Changing a nanobody against an SseB N-terminal domain-containing protein from Gemmataceae

Target sequence: MSDEIQPFVVYRIDGAQMECALWQFKDGQKALAFFLSGDAATSFKESANLGPEWKIFCPAREALLQMLKGCHEAGIGYAVLDPDLERAKRIFNIQDILSAVAE

Starting nanobody, numbered sequentially along the chain: QVQLQESGGGLVQAGGSLRLSCAASGSGVRLGVMGWYRQAPGKEREFVAGISISGSPDYADSVKGRFTISRDNDTVYLQMNSLKPEDTAVYYCAAWGVDSDRPGVFTLYWGQGTQVTVSS

This is the structural model for those sequences.
């Protein structure tokens, strides 16, 4: 699972800031949305009717790890892989991802 | 909203030392990992060092043993020792966080950068 997966994220630039799209569970909790391919990320963008300022990128491993650590510490404890608008079948606990990569 | 302000850059001879500081100011944002990235002319911005809320550091291989990151709340420091000409770059403070006013996004905040120049 570790360093062989290079997921994509959906983001936009707002001034000196990069904003990554979050996915929302029915109870209001947020998760970081990841995608296995650019096509999956594009499909999500289109179905969510996100505007043209939203882009897709594949962070390098070190940047991905800092993103995951930052996400967890900012109070977002889960990531979802290839969600659609209504549900996420593949839910990961970020702390577990980080522990697996550290080994 | 958060603003990050770097300080401590400058010109130094190879083998010398500099200490960078970055203070986060603003309200309504829960910050997590903070760190430093750098960008040399014509190159992509690259990770240098990161530090968790609990003080757990990470370093790029190119700076291990020479640079030390530390953190006091929302202020982060980078002690840079044994500087080399290849360390010449603009150094950017960065922080990941969630702004309560923008609940649908997870944000990477950047400072404006501070120039570090290492002469041979």

All structures and outcomes here are computed by structure prediction, not measured in an assay.

Step 1. L31→F changes a CDR1 leucine that only grazes target E73. The variant is predicted to lower affinity, so the starting design remains the parent. It cannot be placed reliably on the target, which leaves the cause unclear.

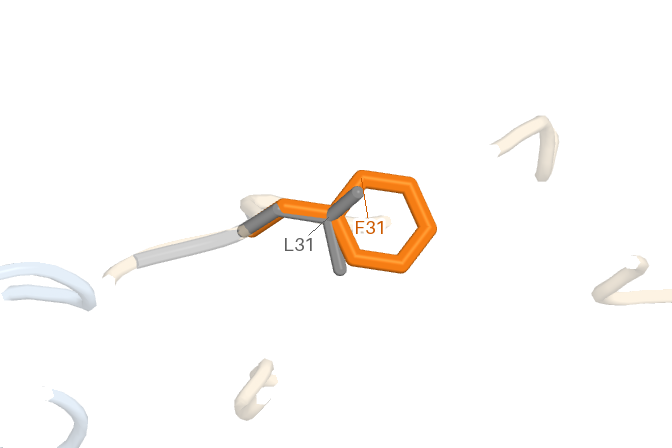
L31→F, with the old side chain gray and the new one orange; target residues, blue in these close-ups, are too distant to appear here. The close-ups each come from a single predicted structure, whose polar contacts are dashed; only those that persist from model to model count as bonds in the text.

Step 2. T107→H replaces a CDR3 threonine lying against target Q17 and E19. Its modelled binding falls far short of the parent's. No dependable pose emerges, perhaps because a rigid ring fits poorly against this target strand.

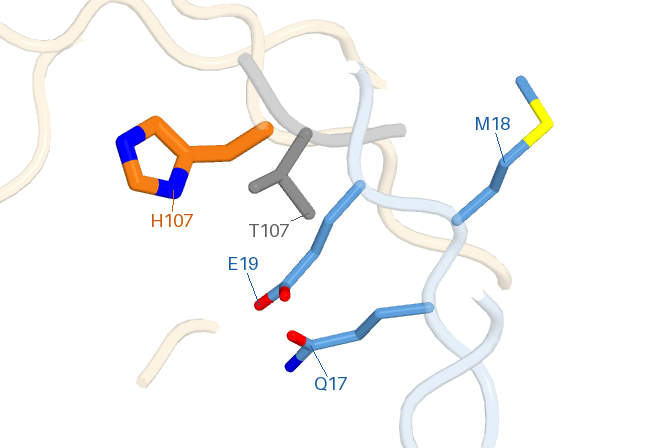
T107→H laid onto the parent's pose, with target Q17, M18 and E19.

Step 3. S52→F alters a CDR2 serine that just brushes target E73. This is a large setback for predicted binding. The complex becomes uncertain, and the ring may need more room than the site offers.

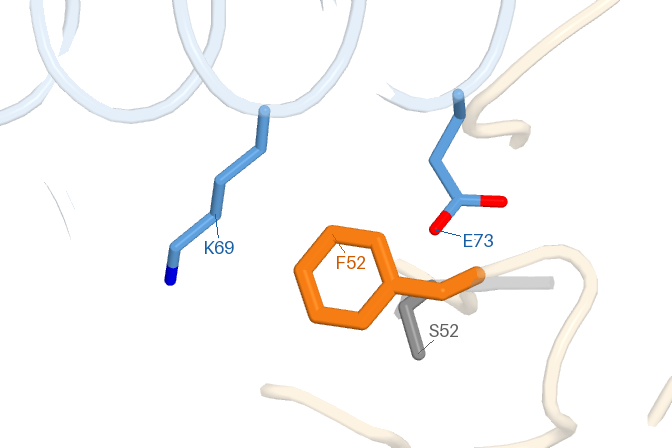
S52→F beside target K69 and E73.

Step 4. R30→E reverses the charge of a CDR1 residue resting on target A74. It appears to impair computed binding severely. With no trustworthy pose to inspect, repulsion from nearby target E73 is only a plausible guess.

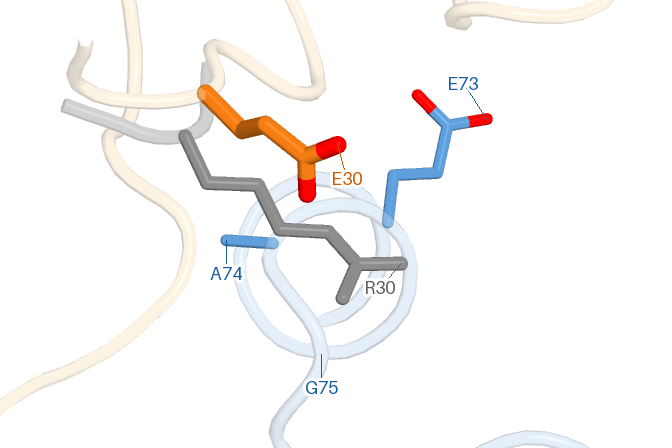
R30→E laid onto the parent's pose, with target E73, A74 and G75.

Step 5. F106→M changes a CDR3 residue that contacts target L22, M67, G70, C71 and I76 and shares a backbone hydrogen bond with C20. It has little effect on predicted binding and is not kept. Methionine retains only the backbone bond and the L22 and C71 contacts, while binder V105 picks up target C20 and W54. The hydrophobic site apparently does not require a ring.

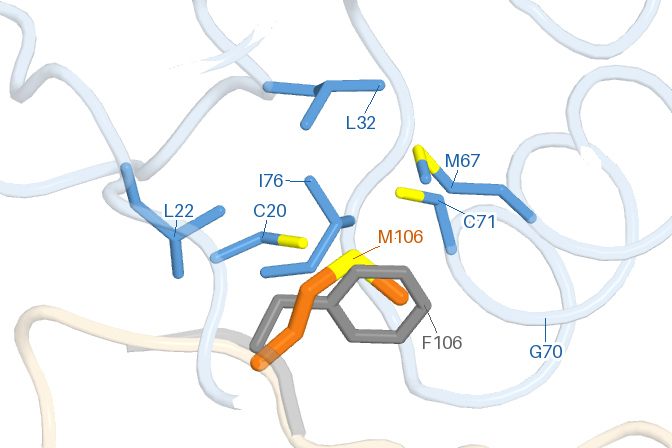
F106→M among target C20, L22, M67, G70, C71 and I76.

Step 6. T107→I returns to the binder threonine next to target Q17 and E19. Modelled binding moves neither up nor down, and the parent stands. Isoleucine, also branched near the backbone, keeps both contacts, suggesting that the hydroxyl is dispensable.

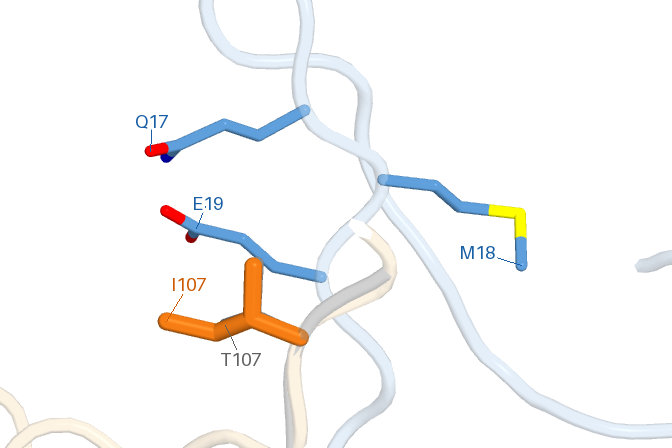
T107→I with target Q17, M18 and E19.

Step 7. D58→L + R102→T removes two binder charges. D58 in CDR2 hydrogen-bonds to target Q66 and forms a salt bridge with K69, while R102 in CDR3 pairs with target E19 but sits near the like-charged R12. The variant is predicted to lower affinity. Its placement is unreliable; losing the salt bridges could be the reason, but neither change can be blamed individually.

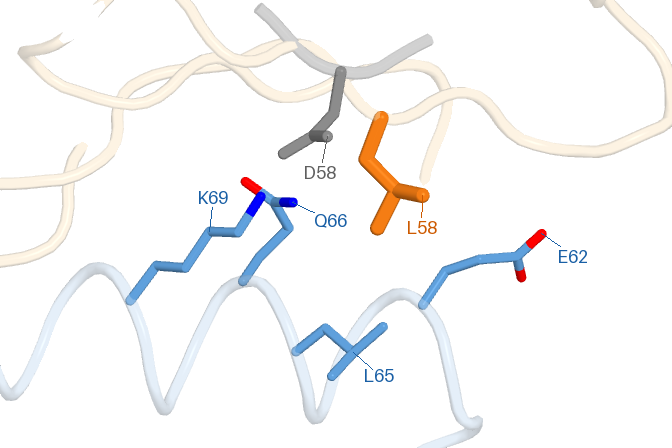
D58→L with target E62, L65, Q66 and K69.

Step 8. T107→A shortens the binder side chain touching target Q17 and E19. Predicted binding parallels the parent's, so threonine stays. Alanine reaches only E19, and other contacts shift: binder W96 gains a hydrogen bond to the backbone of target Q66, while binder G104 loses its backbone bond to target L22. Position 107 seems to tolerate small or branched side chains, though not histidine.

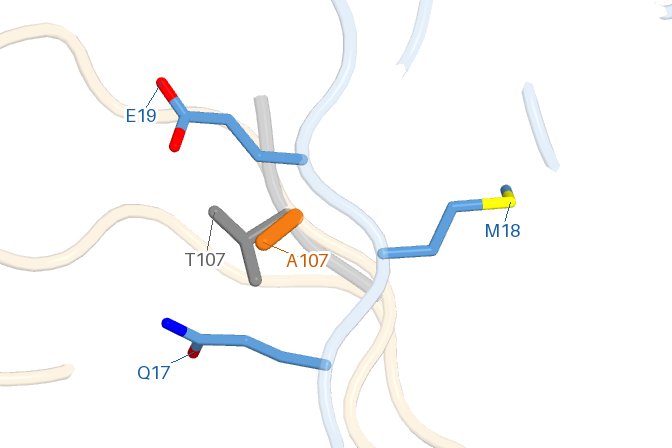
T107→A with target Q17, M18 and E19.

Step 9. S52→Y replaces the binder serine at the fringe of target E73. It is a major setback for modelled binding. As with phenylalanine, no convincing complex forms, which points to bulk as a problem that a hydroxyl cannot fix.

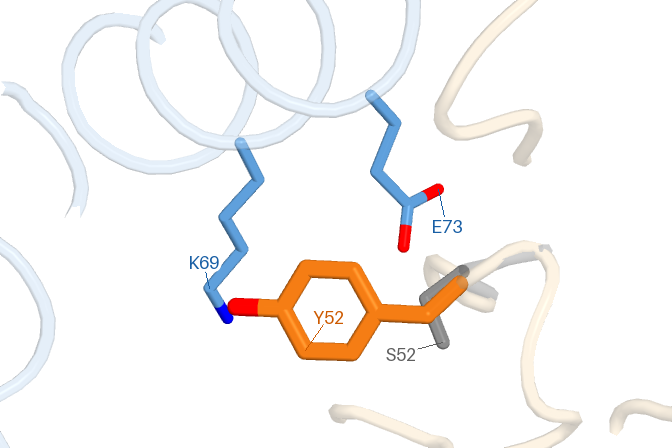
S52→Y beside target K69 and E73.

Step 10. G50→H adds a side chain to a CDR2 glycine in marginal contact with target Q66. It appears to impair predicted binding sharply. The pose is too uncertain to interpret, though glycine may be leaving space for the target helix.

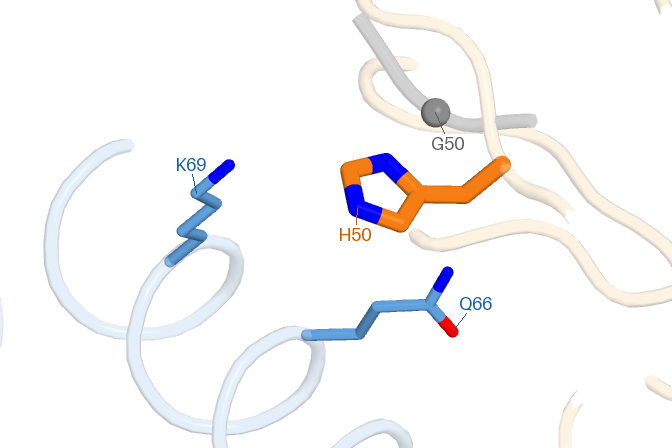
G50→H near target Q66 and K69.

Step 11. V105→E changes a CDR3 valine that leans on target E19. This greatly weakens computed binding. The binder no longer settles into a clear position, plausibly because an acid now faces another acid where a nonpolar group used to sit.

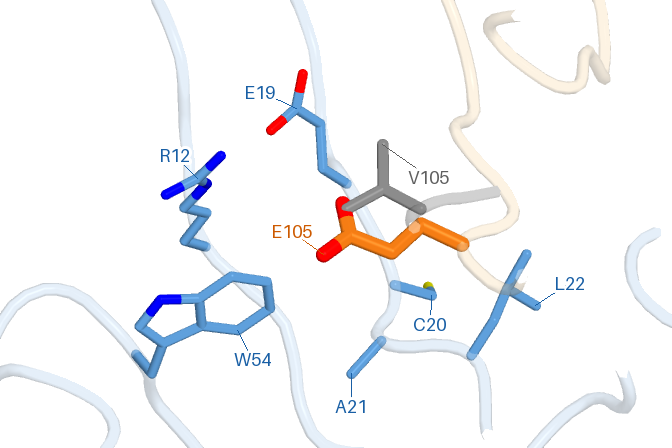
V105→E laid onto the parent's pose, with target R12, E19, L22 and W54.

Step 12. V33→R replaces a CDR1 valine that touches target Q66, K69 and G70 and has a backbone-mediated hydrogen bond with E73. Predicted binding moves strongly upward, and this variant becomes the parent. Arginine lies along target K69, G70 and E73, hydrogen-bonds to Q66 and forms a salt bridge with E73. These polar links probably outweigh its closeness to the positive K69 and the contacts that binder R30 and I53 give up.

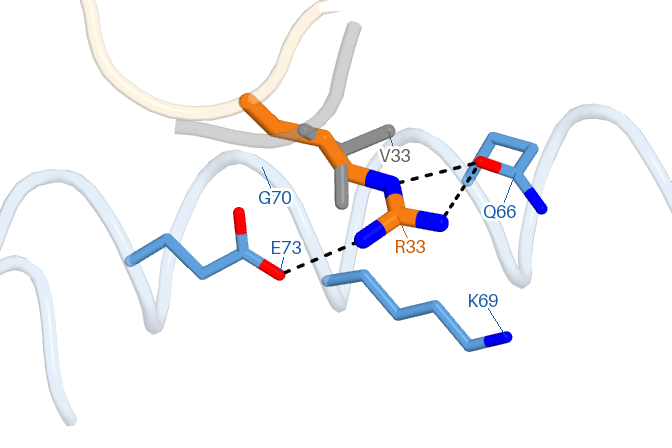
V33→R with target Q66, K69, G70 and E73.

Step 13. S52→Y now goes into the R33 parent, where the binder serine rests against target E73. The variant is predicted to reduce affinity and is dropped. Tyrosine contacts target K69 and E73, and binder I53 regains its hold on E73, but binder R33 loses its salt bridge. Bulk again looks like the difficulty, here by disturbing a useful neighbor.

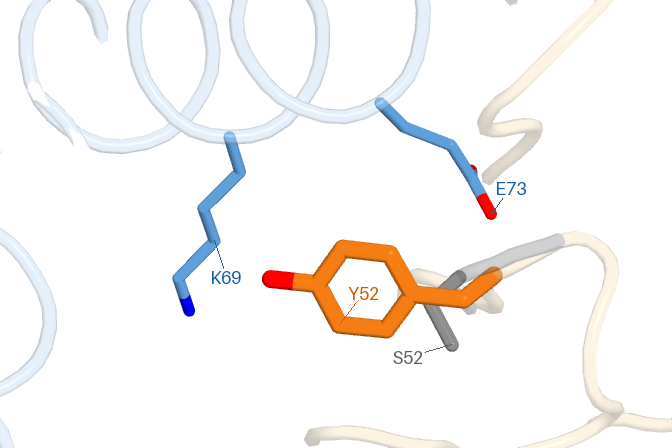
S52→Y in the R33 parent, beside target K69 and E73.

Step 14. I51→T + R102→Q changes a CDR2 residue that skims target E73 and the CDR3 arginine that pairs with target E19 near R12. Modelled binding roughly matches the parent's, so neither is kept. Binder T51 remains peripheral, while Q102 hydrogen-bonds to target R12. That bond and the relief of charge repulsion may offset the lost salt bridge.

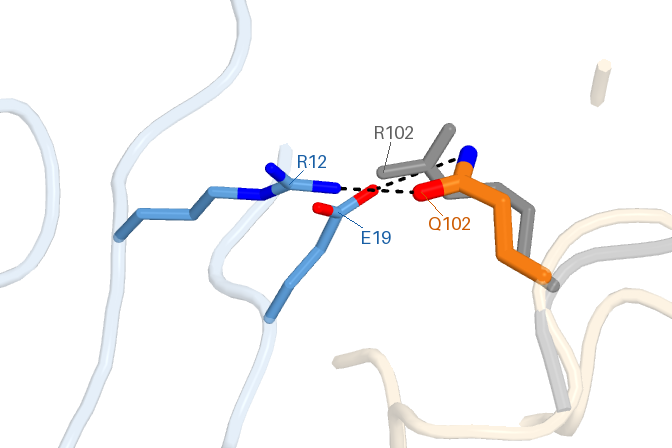
R102→Q with target R12 and E19.

Step 15. F106→L changes the binder ring that now contacts target L22, G70, C71 and I76, with its backbone bonded to C20. It is an improvement for predicted binding and is carried forward. Leucine keeps the backbone bond and touches only L22 and C71. The contacts do not explain the gain; a compact branched shape may fit better than the ring or methionine, although methionine was tried in an earlier parent.

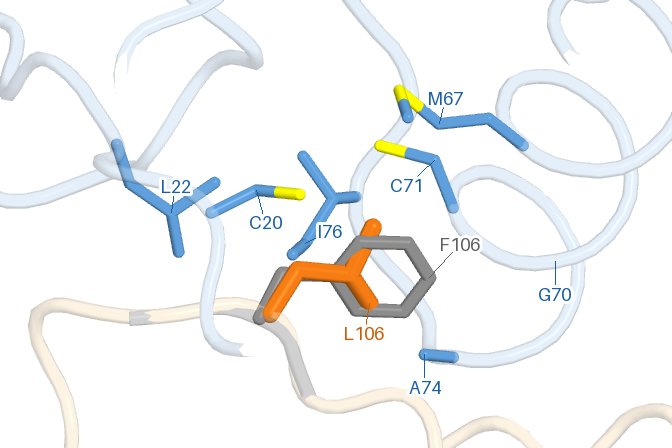
F106→L among target C20, L22, G70, C71 and I76.

Step 16. S52→E alters the binder serine, which in this parent only grazes target E73. It appears to impair modelled binding heavily and is discarded. Glutamate presses against E73, putting like charges together. Repulsion probably adds to the cost of size, since every larger residue tried here fares worse than serine.

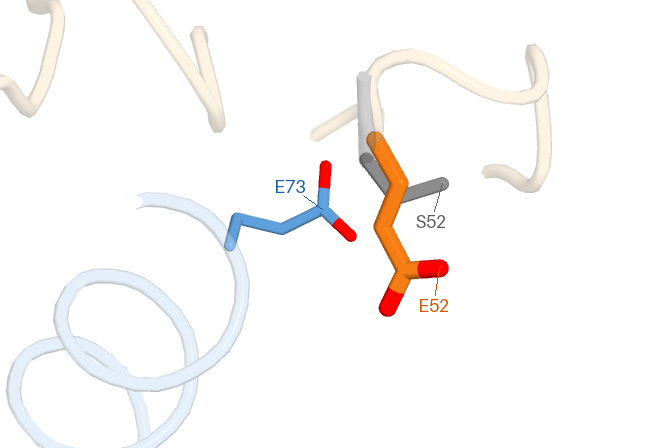
S52→E next to target E73.

Step 17. R30→Y + D99→N changes a CDR1 and a CDR3 residue, neither of which has a steady target contact in this parent. Together they improve predicted binding, and both are kept. Binder Y30 rests on target A74, while N99 still makes no lasting contact. The ring covering that small nonpolar side chain may help, as may removing an acid, but the two effects cannot be separated.

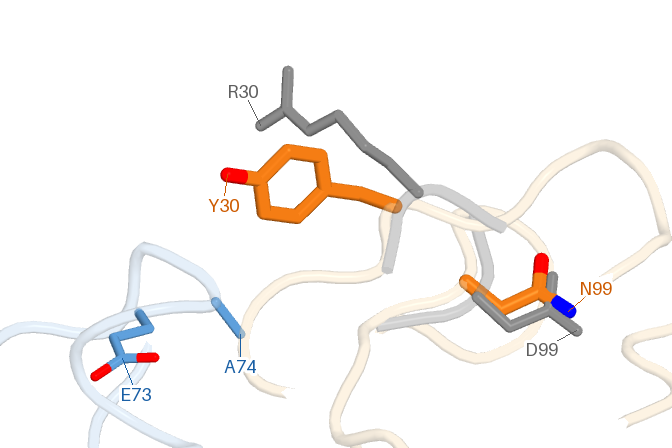
R30→Y + D99→N with target E73 and A74.

The best design carries R30→Y + V33→R + D99→N + F106→L. It has a confidently modelled interface and is predicted to bind far better than the start.

Final sequence: QVQLQESGGGLVQAGGSLRLSCAASGSGVYLGRMGWYRQAPGKEREFVAGISISGSPDYADSVKGRFTISRDNDTVYLQMNSLKPEDTAVYYCAAWGVNSDRPGVLTLYWGQGTQVTVSS

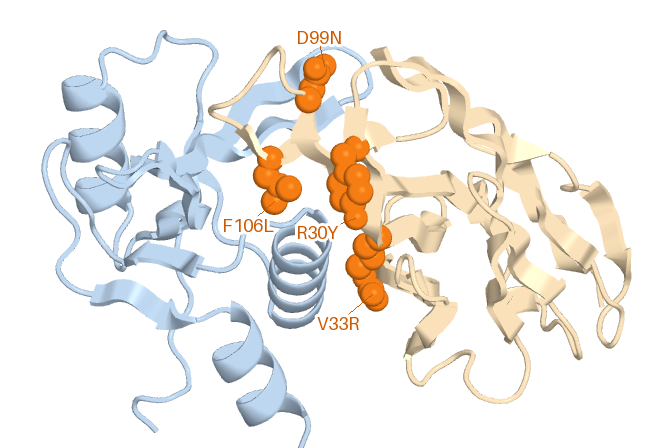
The final complex, with the target pale blue, the binder pale orange and the side chains that differ from the start as orange spheres.

The predictions favor a binder that holds both a strand and a helix of this target. Along the strand, the backbones of binder G104, L106, L108 and W110 hydrogen-bond to target L22, C20, M18 and the adjoining loop residue A16. Binder position 106 suits a hydrophobic side chain facing target L22 and C71, with leucine the best tried. Valine at binder 105 does much better than glutamate, while 107 accepts threonine, isoleucine or alanine. Binder 102 can be arginine or, alongside I51→T, glutamine.

On the helix, the clearest predicted gain comes from arginine at binder 33, which reaches target Q66 and E73. Binder D58 engages target Q66 and K69, though it is never changed alone. Binder F47 and W96 supply aromatic contacts but go untested, and Y30 beside target A74 is supported only together with N99.

The predictions argue against rings at binder 31, 50 and 52, histidine at 107, and acids at 30, 52 or 105, near target E73 or E19. They favor keeping binder G50 and S52 small, which likely leaves room for the helix and for R33 to reach it.